# Designing a minibinder against SecB

The target is the protein-export protein SecB, from Gammaproteobacteria: MEDKPNQAGTASQEQFGIQNIYLKDSSFETPHSPQIFREQWKPQLEVEIANEANQLEENLYEVVLKVTATVKVGEKTAFLVEVHQAGIFAIMGFTPEKLTYALHSFFPNILFPFARETVSNLVTKGGFQPLLLAPVNFDVLYAQRVNQLKQQQNKATVN

The starting binder is: RRSKMVIRIAYAMEGNIPVPVYIAVTFYDEDGNKDTFHIEVHYGDDPDAKEIREEFKEKYENQ

Folding the sequences together gives this model.
């Protein structure tokens, strides 16, 4: 437990701490190297990003952000990179609804820059131009989900 | 119980710069039920971007 300047009154408030950020797993494959370097570079990029949260104990969660980037040239995979970026977070005083929101938005936002840097690093080590993934705003994506649900509820009125 | 969100992004390339053109976001609840919503991203009238969006829209609507 870190020493805090104002310990009085914090026991009932929402709070969180970062205990660790670490690379849990990674893979990088260039299945058609070196021949792929002789191909005309017309890449097609697809990215999948998934997050999972695992409760380790009371008030302690591991959040894992999984980023998979696949680049194809024609029908050939130029490279495939997968990064599992993890963090351990102490999370206290959140309602179940706020906790779910944070696990889908706030904590993935903390992890994504680390994962993005690792992806770019691995791709460059493979001899390819750097892959500059666009920033992802998990708050915006989660908020759009909430708005979608509200619109579905409003459309359910009949009679 | 685990909650899960999966984001899939398709890109068009402007030179060597990947530009997102389609995003599919799937949420899984604690019981494993899923719901997917789609976001089209438009940067100009690139015909390659339109074709990529339509291909990936079909792909992710069947999941």
């Amino acid at each position: 437990m870190e020493d805090k300047p104002n310990q009085a009154g914090t026991a009932s408030q929402e709070q969180f701490g970062i205990q660790n950020i670490y690379l849990k797993d990674s893979s990088f494959e260039t299945p058609h190297s070196p021949q792929i370097f002789r191909e005309q570079w017309k890449p097609q990029l697809e990215v999948e990003i998934a997050n999972e949260a695992n409760q380790l104990e009371e008030n302690l969660y591991e959040v894992v952000l999984k980023v998979t980037a696949t680049v194809k040239v024609g029908e050939k995979t130029a490279f495939l990179v997968e990064v599992h970026q993890a963090g351990i977070f102490a999370i206290m005083g959140f309602t179940p609804e706020k906790l779910t929101y944070a696990l889908h938005s706030f904590f993935p936002n903390i992890l994504f820059p680390f994962a993005r840097e690792t992806v770019s690093n691995l791709v460059t080590k493979g001899g390819f131009q750097p892959l500059l993934l666009a920033p992802v705003n998990f708050d915006v994506l989660y908020a759009q989900r909430v708005n979608q649900l509200k619109q579905q509820q409003n459309k359910a009125t009949v009679n | 119980r685990r909650s899960k969100m999966v984001i899939r992004i398709a890109y068009a390339m402007e030179g060597n710069i990947p530009v997102p053109v389609y995003i599919a976001v799937t949420f899984y609840d604690e019981d494993g039920n899923k719901d997917t919503f789609h976001i089209e991203v438009h940067y100009g009238d690139d015909p390659d971007a339109k074709e990529i969006r339509e291909e990936f829209k079909e792909k992710y609507e069947n999941q």

Every structure and binding effect described here is computed, and none has been measured.

1. Are Met5 to Leu and Phe56 to Ile predicted to make this binder stickier? No, less sticky, so the starting design remains the template, our best so far. Met5, on the binder's first strand, pairs its backbone with target Asn51 and rests against target His104 and Phe138, while Phe56, on the binder's helix, touches target Glu46. The variant cannot be placed reliably. Branched side chains may fit these sites poorly, but either mutation could be responsible.

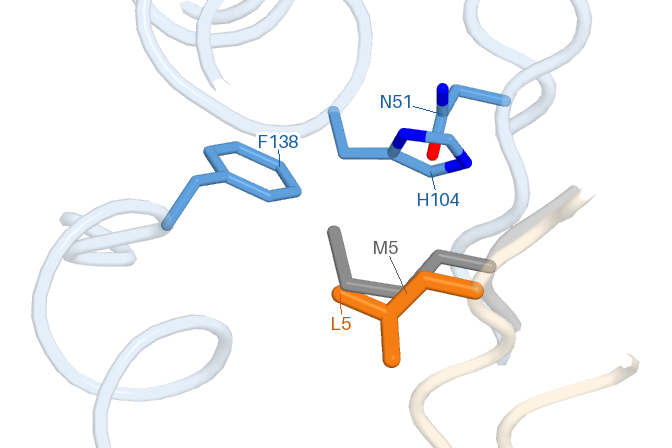
Met5 to Leu near target Asn51, His104 and Phe138, with the old side chain gray, the new one orange and target residues blue. The close-ups each come from a single predicted structure, whose polar contacts are dashed; some don't hold up in repeat predictions, and the text doesn't count them.

2. Do Thr36 to Val and His38 to Phe enhance predicted affinity over the template? Yes, and this design becomes the template. Both put greasier side chains on the binder's third strand, yet neither holds a steady target contact, and Thr36 only grazed target Gln148 before. Binder Ser3 gains a backbone hydrogen bond to target His104, while Met5 and Val6 lose contacts. These shifts do not clearly explain the gain.

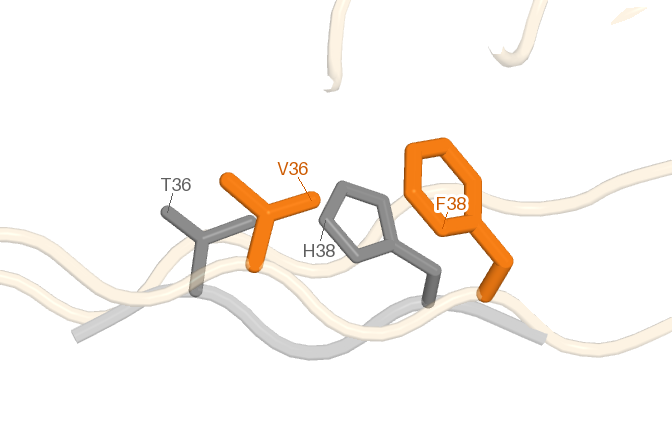
Thr36 to Val and His38 to Phe, with no target residue close enough to draw.

3. If you tried Arg8 to Lys with Phe37 to Thr, what would you anticipate? Essentially no change in predicted binding, so the template stays. Lys8 still touches target Glu48 but lacks the arginine's salt bridge. Thr37 trades the ring's packing against target Gln144, Arg145 and Gln148 for a hydrogen bond to Gln148, and binder Met5 regains its backbone pairing with target Asn51. Losses and gains may cancel.

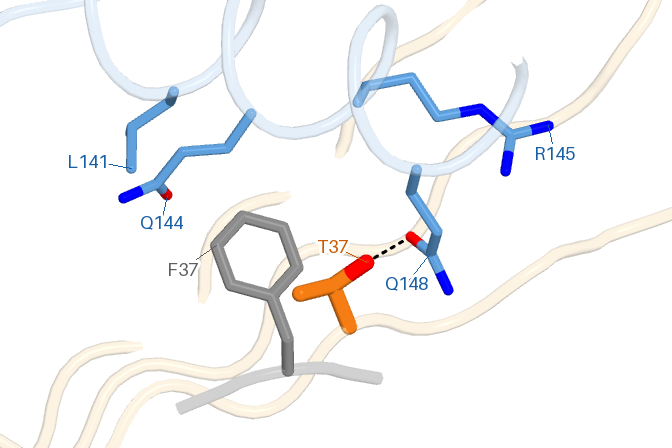
Phe37 to Thr beside target Leu141, Gln144, Arg145 and Gln148.

4. Is the Lys34 to Ile variant worth synthesizing for tighter binding? Likely so: it is predicted to bind better and becomes the template. This loop position has no steady target contact before or after. Binder Met5 recovers its contacts with target Asn51 and Phe138, while Asp35 and Phe37 lose some packing on the target helix bearing Arg145. The benefit seems indirect, perhaps a change in how the binder sits.

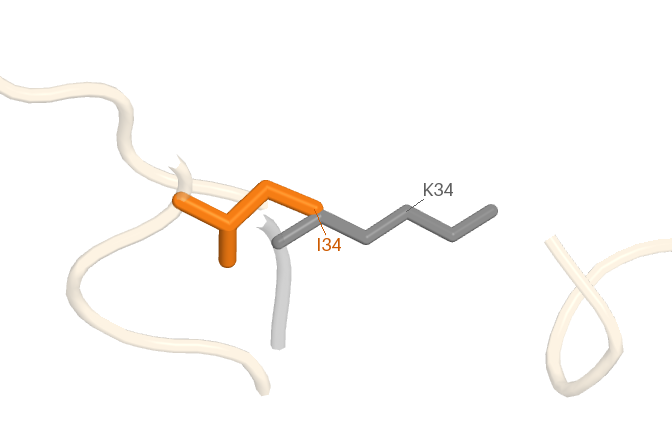
Lys34 to Ile, with no target residue near enough to show.

5. Do Tyr11 to Met and Phe27 to Pro make the modelled binder stickier? No, far less sticky, and we keep the template. Tyr11 lies against target Leu45 and Val47, and Phe27 against target Leu141, Tyr142 and Arg145. No dependable binding arrangement emerges for the variant. Proline removes an aromatic ring and a backbone hydrogen-bond donor from the binder's second strand, making it a plausible culprit, though the two mutations are not separated.

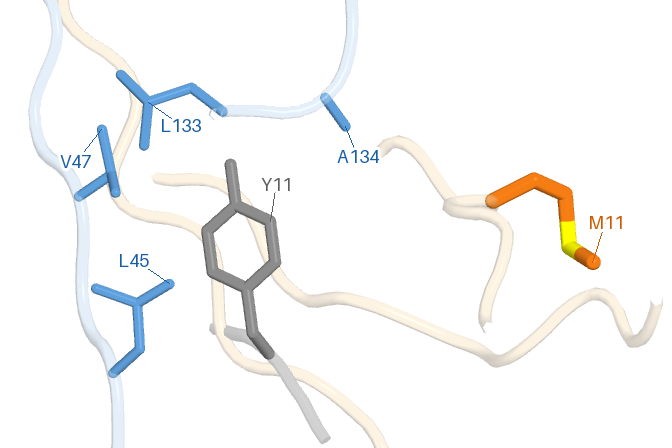
Tyr11 to Met, laid onto the earlier design's pose, near target Leu45, Val47, Leu133 and Ala134.

6. Does Tyr11 to Leu alone show enhanced affinity? No, predicted affinity is diminished, and the template stands. Leucine keeps the backbone hydrogen bond and packing with target Leu45 but does not reach target Val47. Binder Asn16 also loses its hydrogen bond to target Gln129, although Ile7 gains contact with target Ile49. Being hydrophobic is apparently not enough to replace this tyrosine.

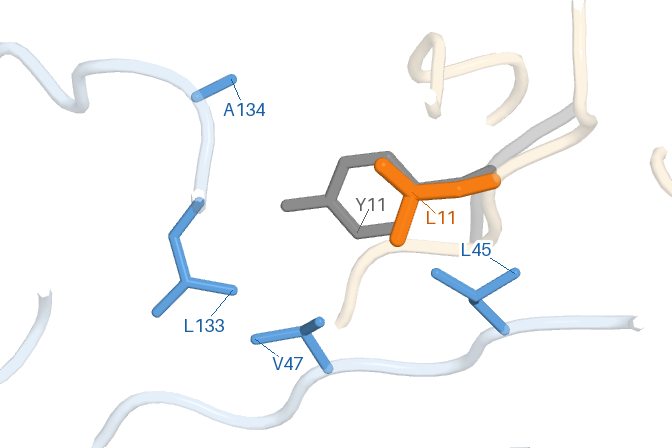
Tyr11 to Leu among target Leu45, Val47, Leu133 and Ala134.

7. What would you expect from Ser3 to Pro together with Tyr11 to Ser? A predicted improvement, which gives us a new template. Pro3, in the binder's opening loop, hydrogen-bonds to target His104 through its backbone and adds packing against target Thr100 and Arg145. Ser11 keeps the contacts with target Leu45 and gives up Val47, just as leucine did, so losing Val47 need not be costly. Binder Pro18 also reaches target Leu132. Proline may steady the loop, but neither mutation can claim the credit alone.

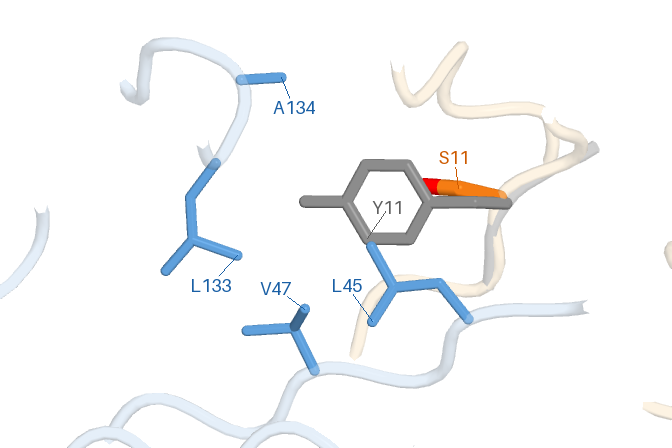
Tyr11 to Ser alongside target Leu45, Val47, Leu133 and Ala134.

8. Is a design with Ala10 to Lys and Ala12 to Leu worth making? No, it is predicted to bind worse, so the template is unchanged. Ala10 only brushes target Leu45, whereas Lys10 hydrogen-bonds to target Gln44 and lies against Glu46. Leu12 grazes Gln44, where alanine had no steady contact. However, binder Met5 loses target Asn51 and Phe138, and Phe27 loses target Leu141. Gains at one end of the strand may come at the other end's expense.

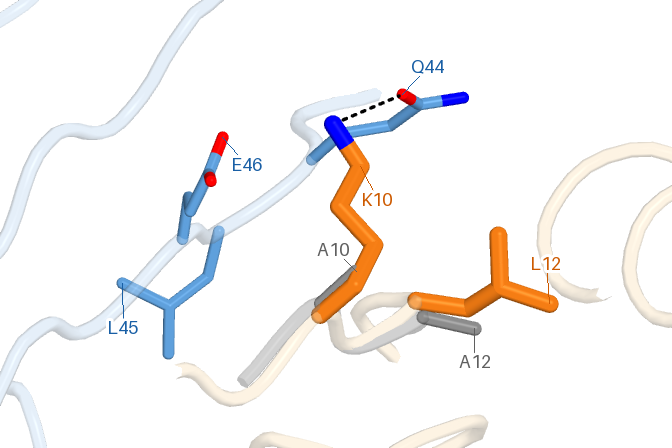
Ala10 to Lys and Ala12 to Leu opposite target Gln44, Leu45 and Glu46.

9. Does Ala10 to Lys by itself make the binder stickier? No, the prediction is much less sticky, and the template stays. A positive charge near target Glu46 sounds attractive, and the alanine offers only a glancing contact with target Leu45. Yet the variant has no trustworthy placement on the target, leaving no contacts to explain the drop.

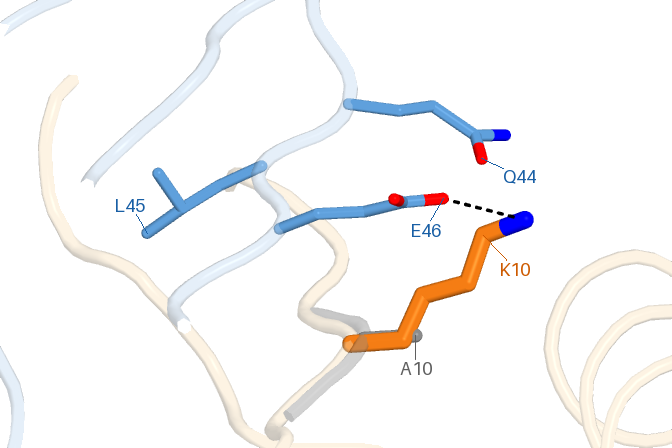
Ala10 to Lys facing target Gln44, Leu45 and Glu46.

10. Does pairing Ala10 to Lys with Phe37 to Val enhance affinity? No, predicted affinity falls sharply, and we retain the template. Lys10 touches target Glu46, but binder Lys59 loses its salt bridge to that residue, so the lysines may compete. Val37 loses the ring's light touch on target Gln148, and binder Phe38, which packs there in the template, lets go too. Since Lys10 alone also fares badly, we cannot single out the valine.

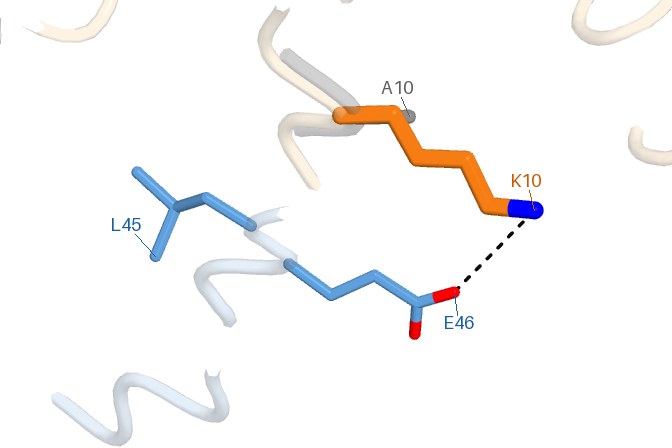
Ala10 to Lys next to target Leu45 and Glu46.

11. If you tried Asn16 to Gln and Lys59 to His, what would you anticipate? A large predicted decline, leaving the template in place. Asn16, in a binder loop, rests on target Gln129, and Lys59, on the binder's helix, forms the salt bridge with target Glu46. The variant finds no convincing position. Histidine is shorter and mostly uncharged, so it would probably weaken that bridge, though the longer Gln16 may also contribute.

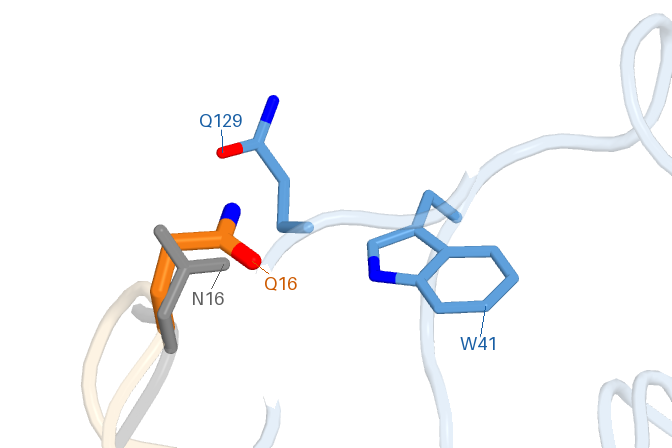
Asn16 to Gln near target Trp41 and Gln129.

12. Would Phe27 to Asn with Asp35 to Lys be worth synthesizing? No, predicted binding is far worse, and the template holds. Phe27 covers target Leu141, Tyr142 and Arg145. Asp35 forms a salt bridge with that arginine, touches target Leu149 and makes a backbone hydrogen bond to target Gln152. The variant cannot be docked with confidence. Plausibly both mutations hurt, one putting a small polar group on a greasy patch and the other a positive charge beside arginine.

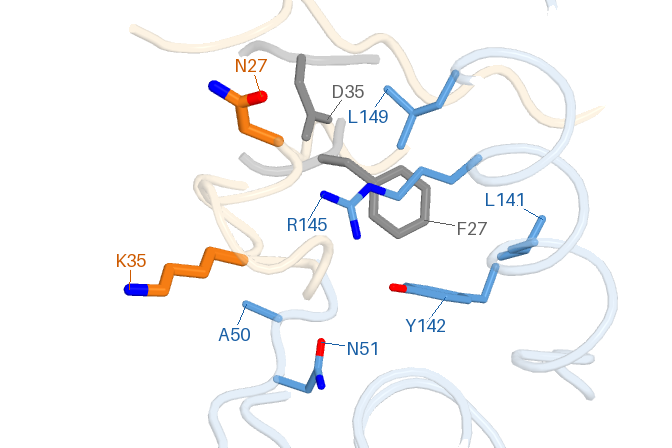
Phe27 to Asn and Asp35 to Lys, laid onto the earlier design's pose, with target Ala50, Asn51, Leu141, Tyr142, Arg145 and Leu149.

13. Are Arg1 to Gly and Val41 to Glu predicted to make the binder stickier? Yes, stickier, and this becomes the template. Neither original residue holds a steady target contact. Gly1 just brushes target Glu52 and Asn54, Glu41 makes no lasting contact, and binder Lys4 gains packing against target Leu103. A less bulky chain end might let Lys4 settle, but the glutamate's share is unknown.

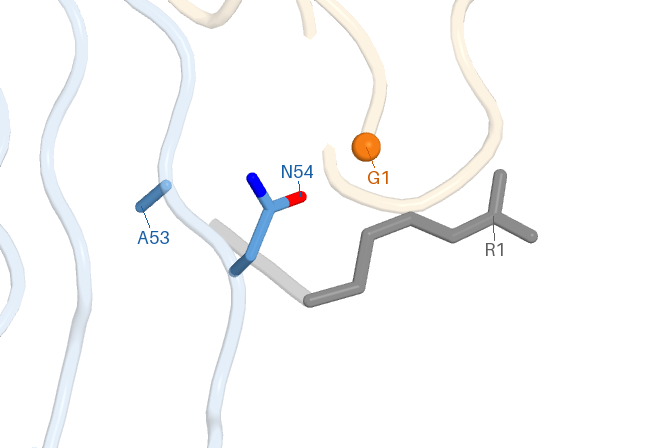
Arg1 to Gly, with the old binder laid onto the new pose, near target Ala53 and Asn54.

14. Do Pro3 to Lys and Phe37 to Tyr enhance affinity over the template? No, computed affinity is diminished, so neither is kept. Pro3 now only skims target Ala50, Asn51 and Glu52, while lysine brings a positive charge close to target Arg145. Tyr37 loses the faint contact with target Gln148, and binder Lys4 leaves target Leu103. Repulsion or a looser loop could contribute, though the tyrosine is not ruled out.

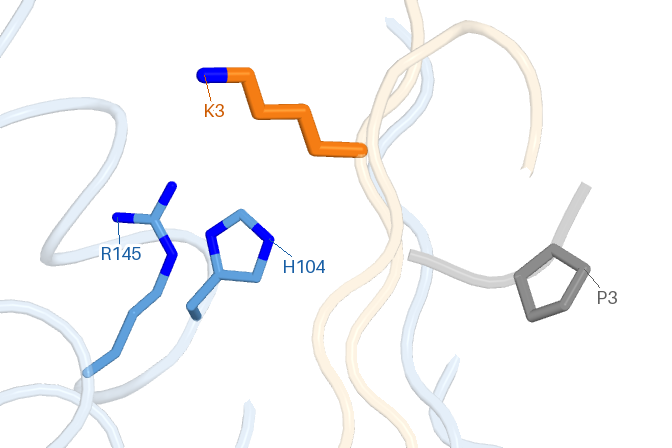
Pro3 to Lys, with the old binder laid onto the new pose, near target His104 and Arg145.

15. What would you expect from Pro3 to Met with Ile9 to Val? A steep predicted decline, and the template remains. Met3 reaches target His104, Tyr142 and Arg145, and Val9 preserves the backbone pairing with target Val47. But binder Lys4 loses its backbone bond to target Asn51 and its packing on target Leu103 and His104. Both replacements for Pro3 accompany losses at Lys4, suggesting that proline helps position its neighbor, although neither is tested alone.

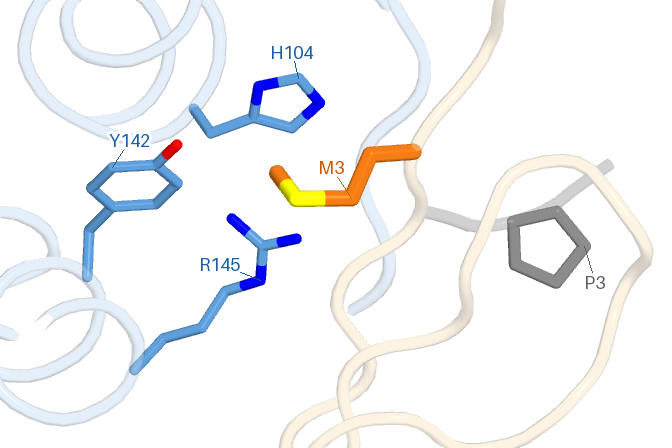
Pro3 to Met, with the old binder laid onto the new pose, beside target His104, Tyr142 and Arg145.

16. Is Phe38 to Val worth making for tighter binding? No, it is predicted to bind far worse, so we keep the template. By now the Phe38 ring packs against target Leu141, Gln144 and Gln148, and valine holds none of them. Binder Lys4 and Met5 also lose their backbone pairing with target Asn51. This single mutation suggests that a large side chain here braces the wider interface.

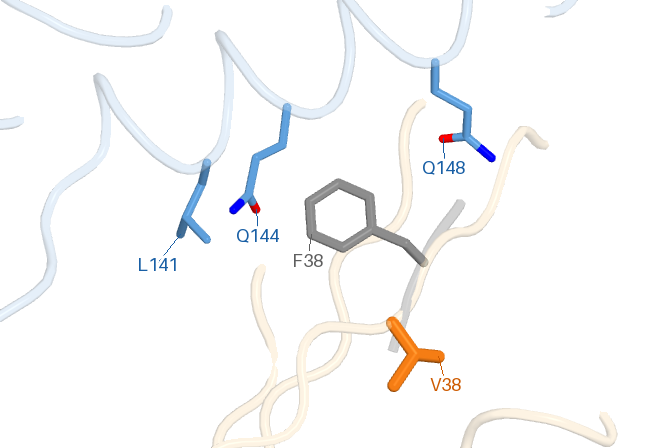
Phe38 to Val facing target Leu141, Gln144 and Gln148.

17. Does Ala10 to Lys make the present template stickier? Yes, it is predicted to be stickier, and it becomes the template. Lys10 packs against target Gln44 where alanine grazed Leu45, and binder Ile7 gains target Ile49. Against that, binder Arg8 loses its salt bridge with target Glu48, and binder Asp48 nears the like-charged target Glu46. The contacts do not readily explain the reversal from design 9. The templates differ only at positions 1 and 41, so the effect appears to depend on context.

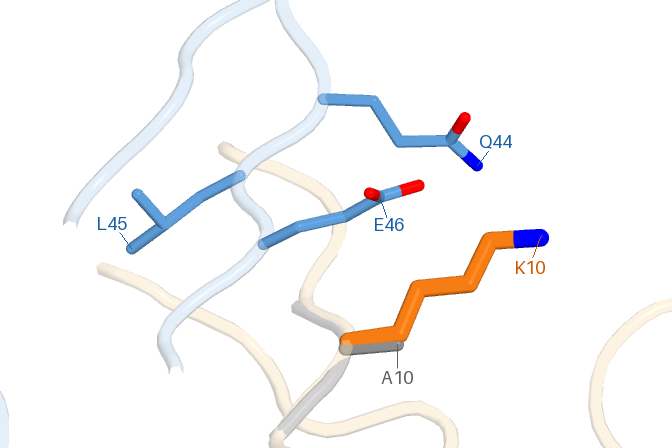
Ala10 to Lys across from target Gln44, Leu45 and Glu46.

18. Do Ile39 to Asp and Glu40 to Gln enhance affinity? No, predicted affinity is diminished, and the template stays. Neither third-strand position holds a steady target contact before or after. Binder Arg8 regains its salt bridge and Lys10 hydrogen-bonds to target Gln44, while Ile7 loses target Ile49. The contacts leave the decline largely unexplained. Aspartate suits strands poorly, so it may unsettle the binder's own sheet.

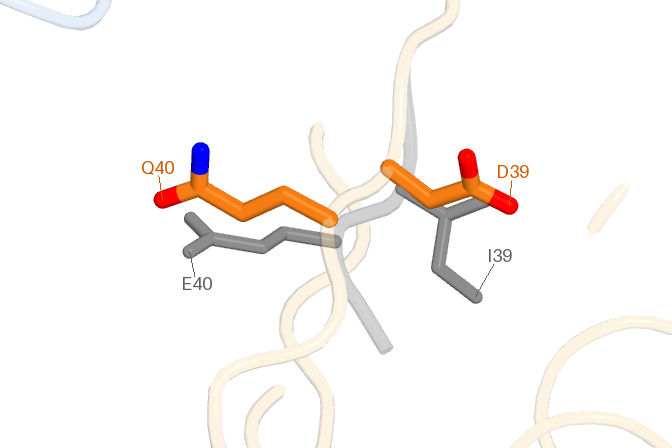
Ile39 to Asp and Glu40 to Gln, with no target residue within drawing distance.

The best overall is design 17, which has a confidently modelled interface and is predicted to bind far better than the start. It carries Arg1 to Gly, Ser3 to Pro, Ala10 to Lys, Tyr11 to Ser, Lys34 to Ile, Thr36 to Val, His38 to Phe and Val41 to Glu.

Its sequence is: GRPKMVIRIKSAMEGNIPVPVYIAVTFYDEDGNIDVFFIEEHYGDDPDAKEIREEFKEKYENQ

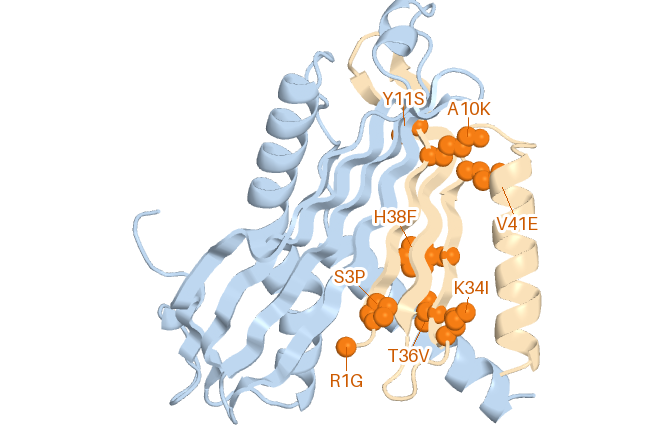
The whole final complex, with the target pale blue, the binder pale orange and side chains that differ from the start as orange spheres.

So what does SecB want from a binder? The predictions favor a strand that extends the target's sheet, with binder Lys4, Met5, Ile7, Ile9 and Ser11 pairing their backbones with target Asn51, Ile49, Val47 and Leu45. They favor hydrophobic side chains at binder positions 5, 7 and 25 against target Phe138 and Leu141, and aromatic rings at 27 and 38 against the helix running from Leu141 to Gln148. Binder Asp35 supplies a negative charge for target Arg145, and the long side chain of Lys4 lies on target Leu103 and His104. Serine can serve at binder position 11, at least alongside Pro3, while Lys10 helps in only one of the settings tried.

The predictions argue most directly against shrinking binder Phe38. Paired mutations also caution against replacing Pro3 or Phe27, bringing positive charge near target Arg145, or putting aspartate at binder position 39. Above all, they favor preserving the strand pairing and helix packing together, since extra contacts at one residue often come with losses elsewhere.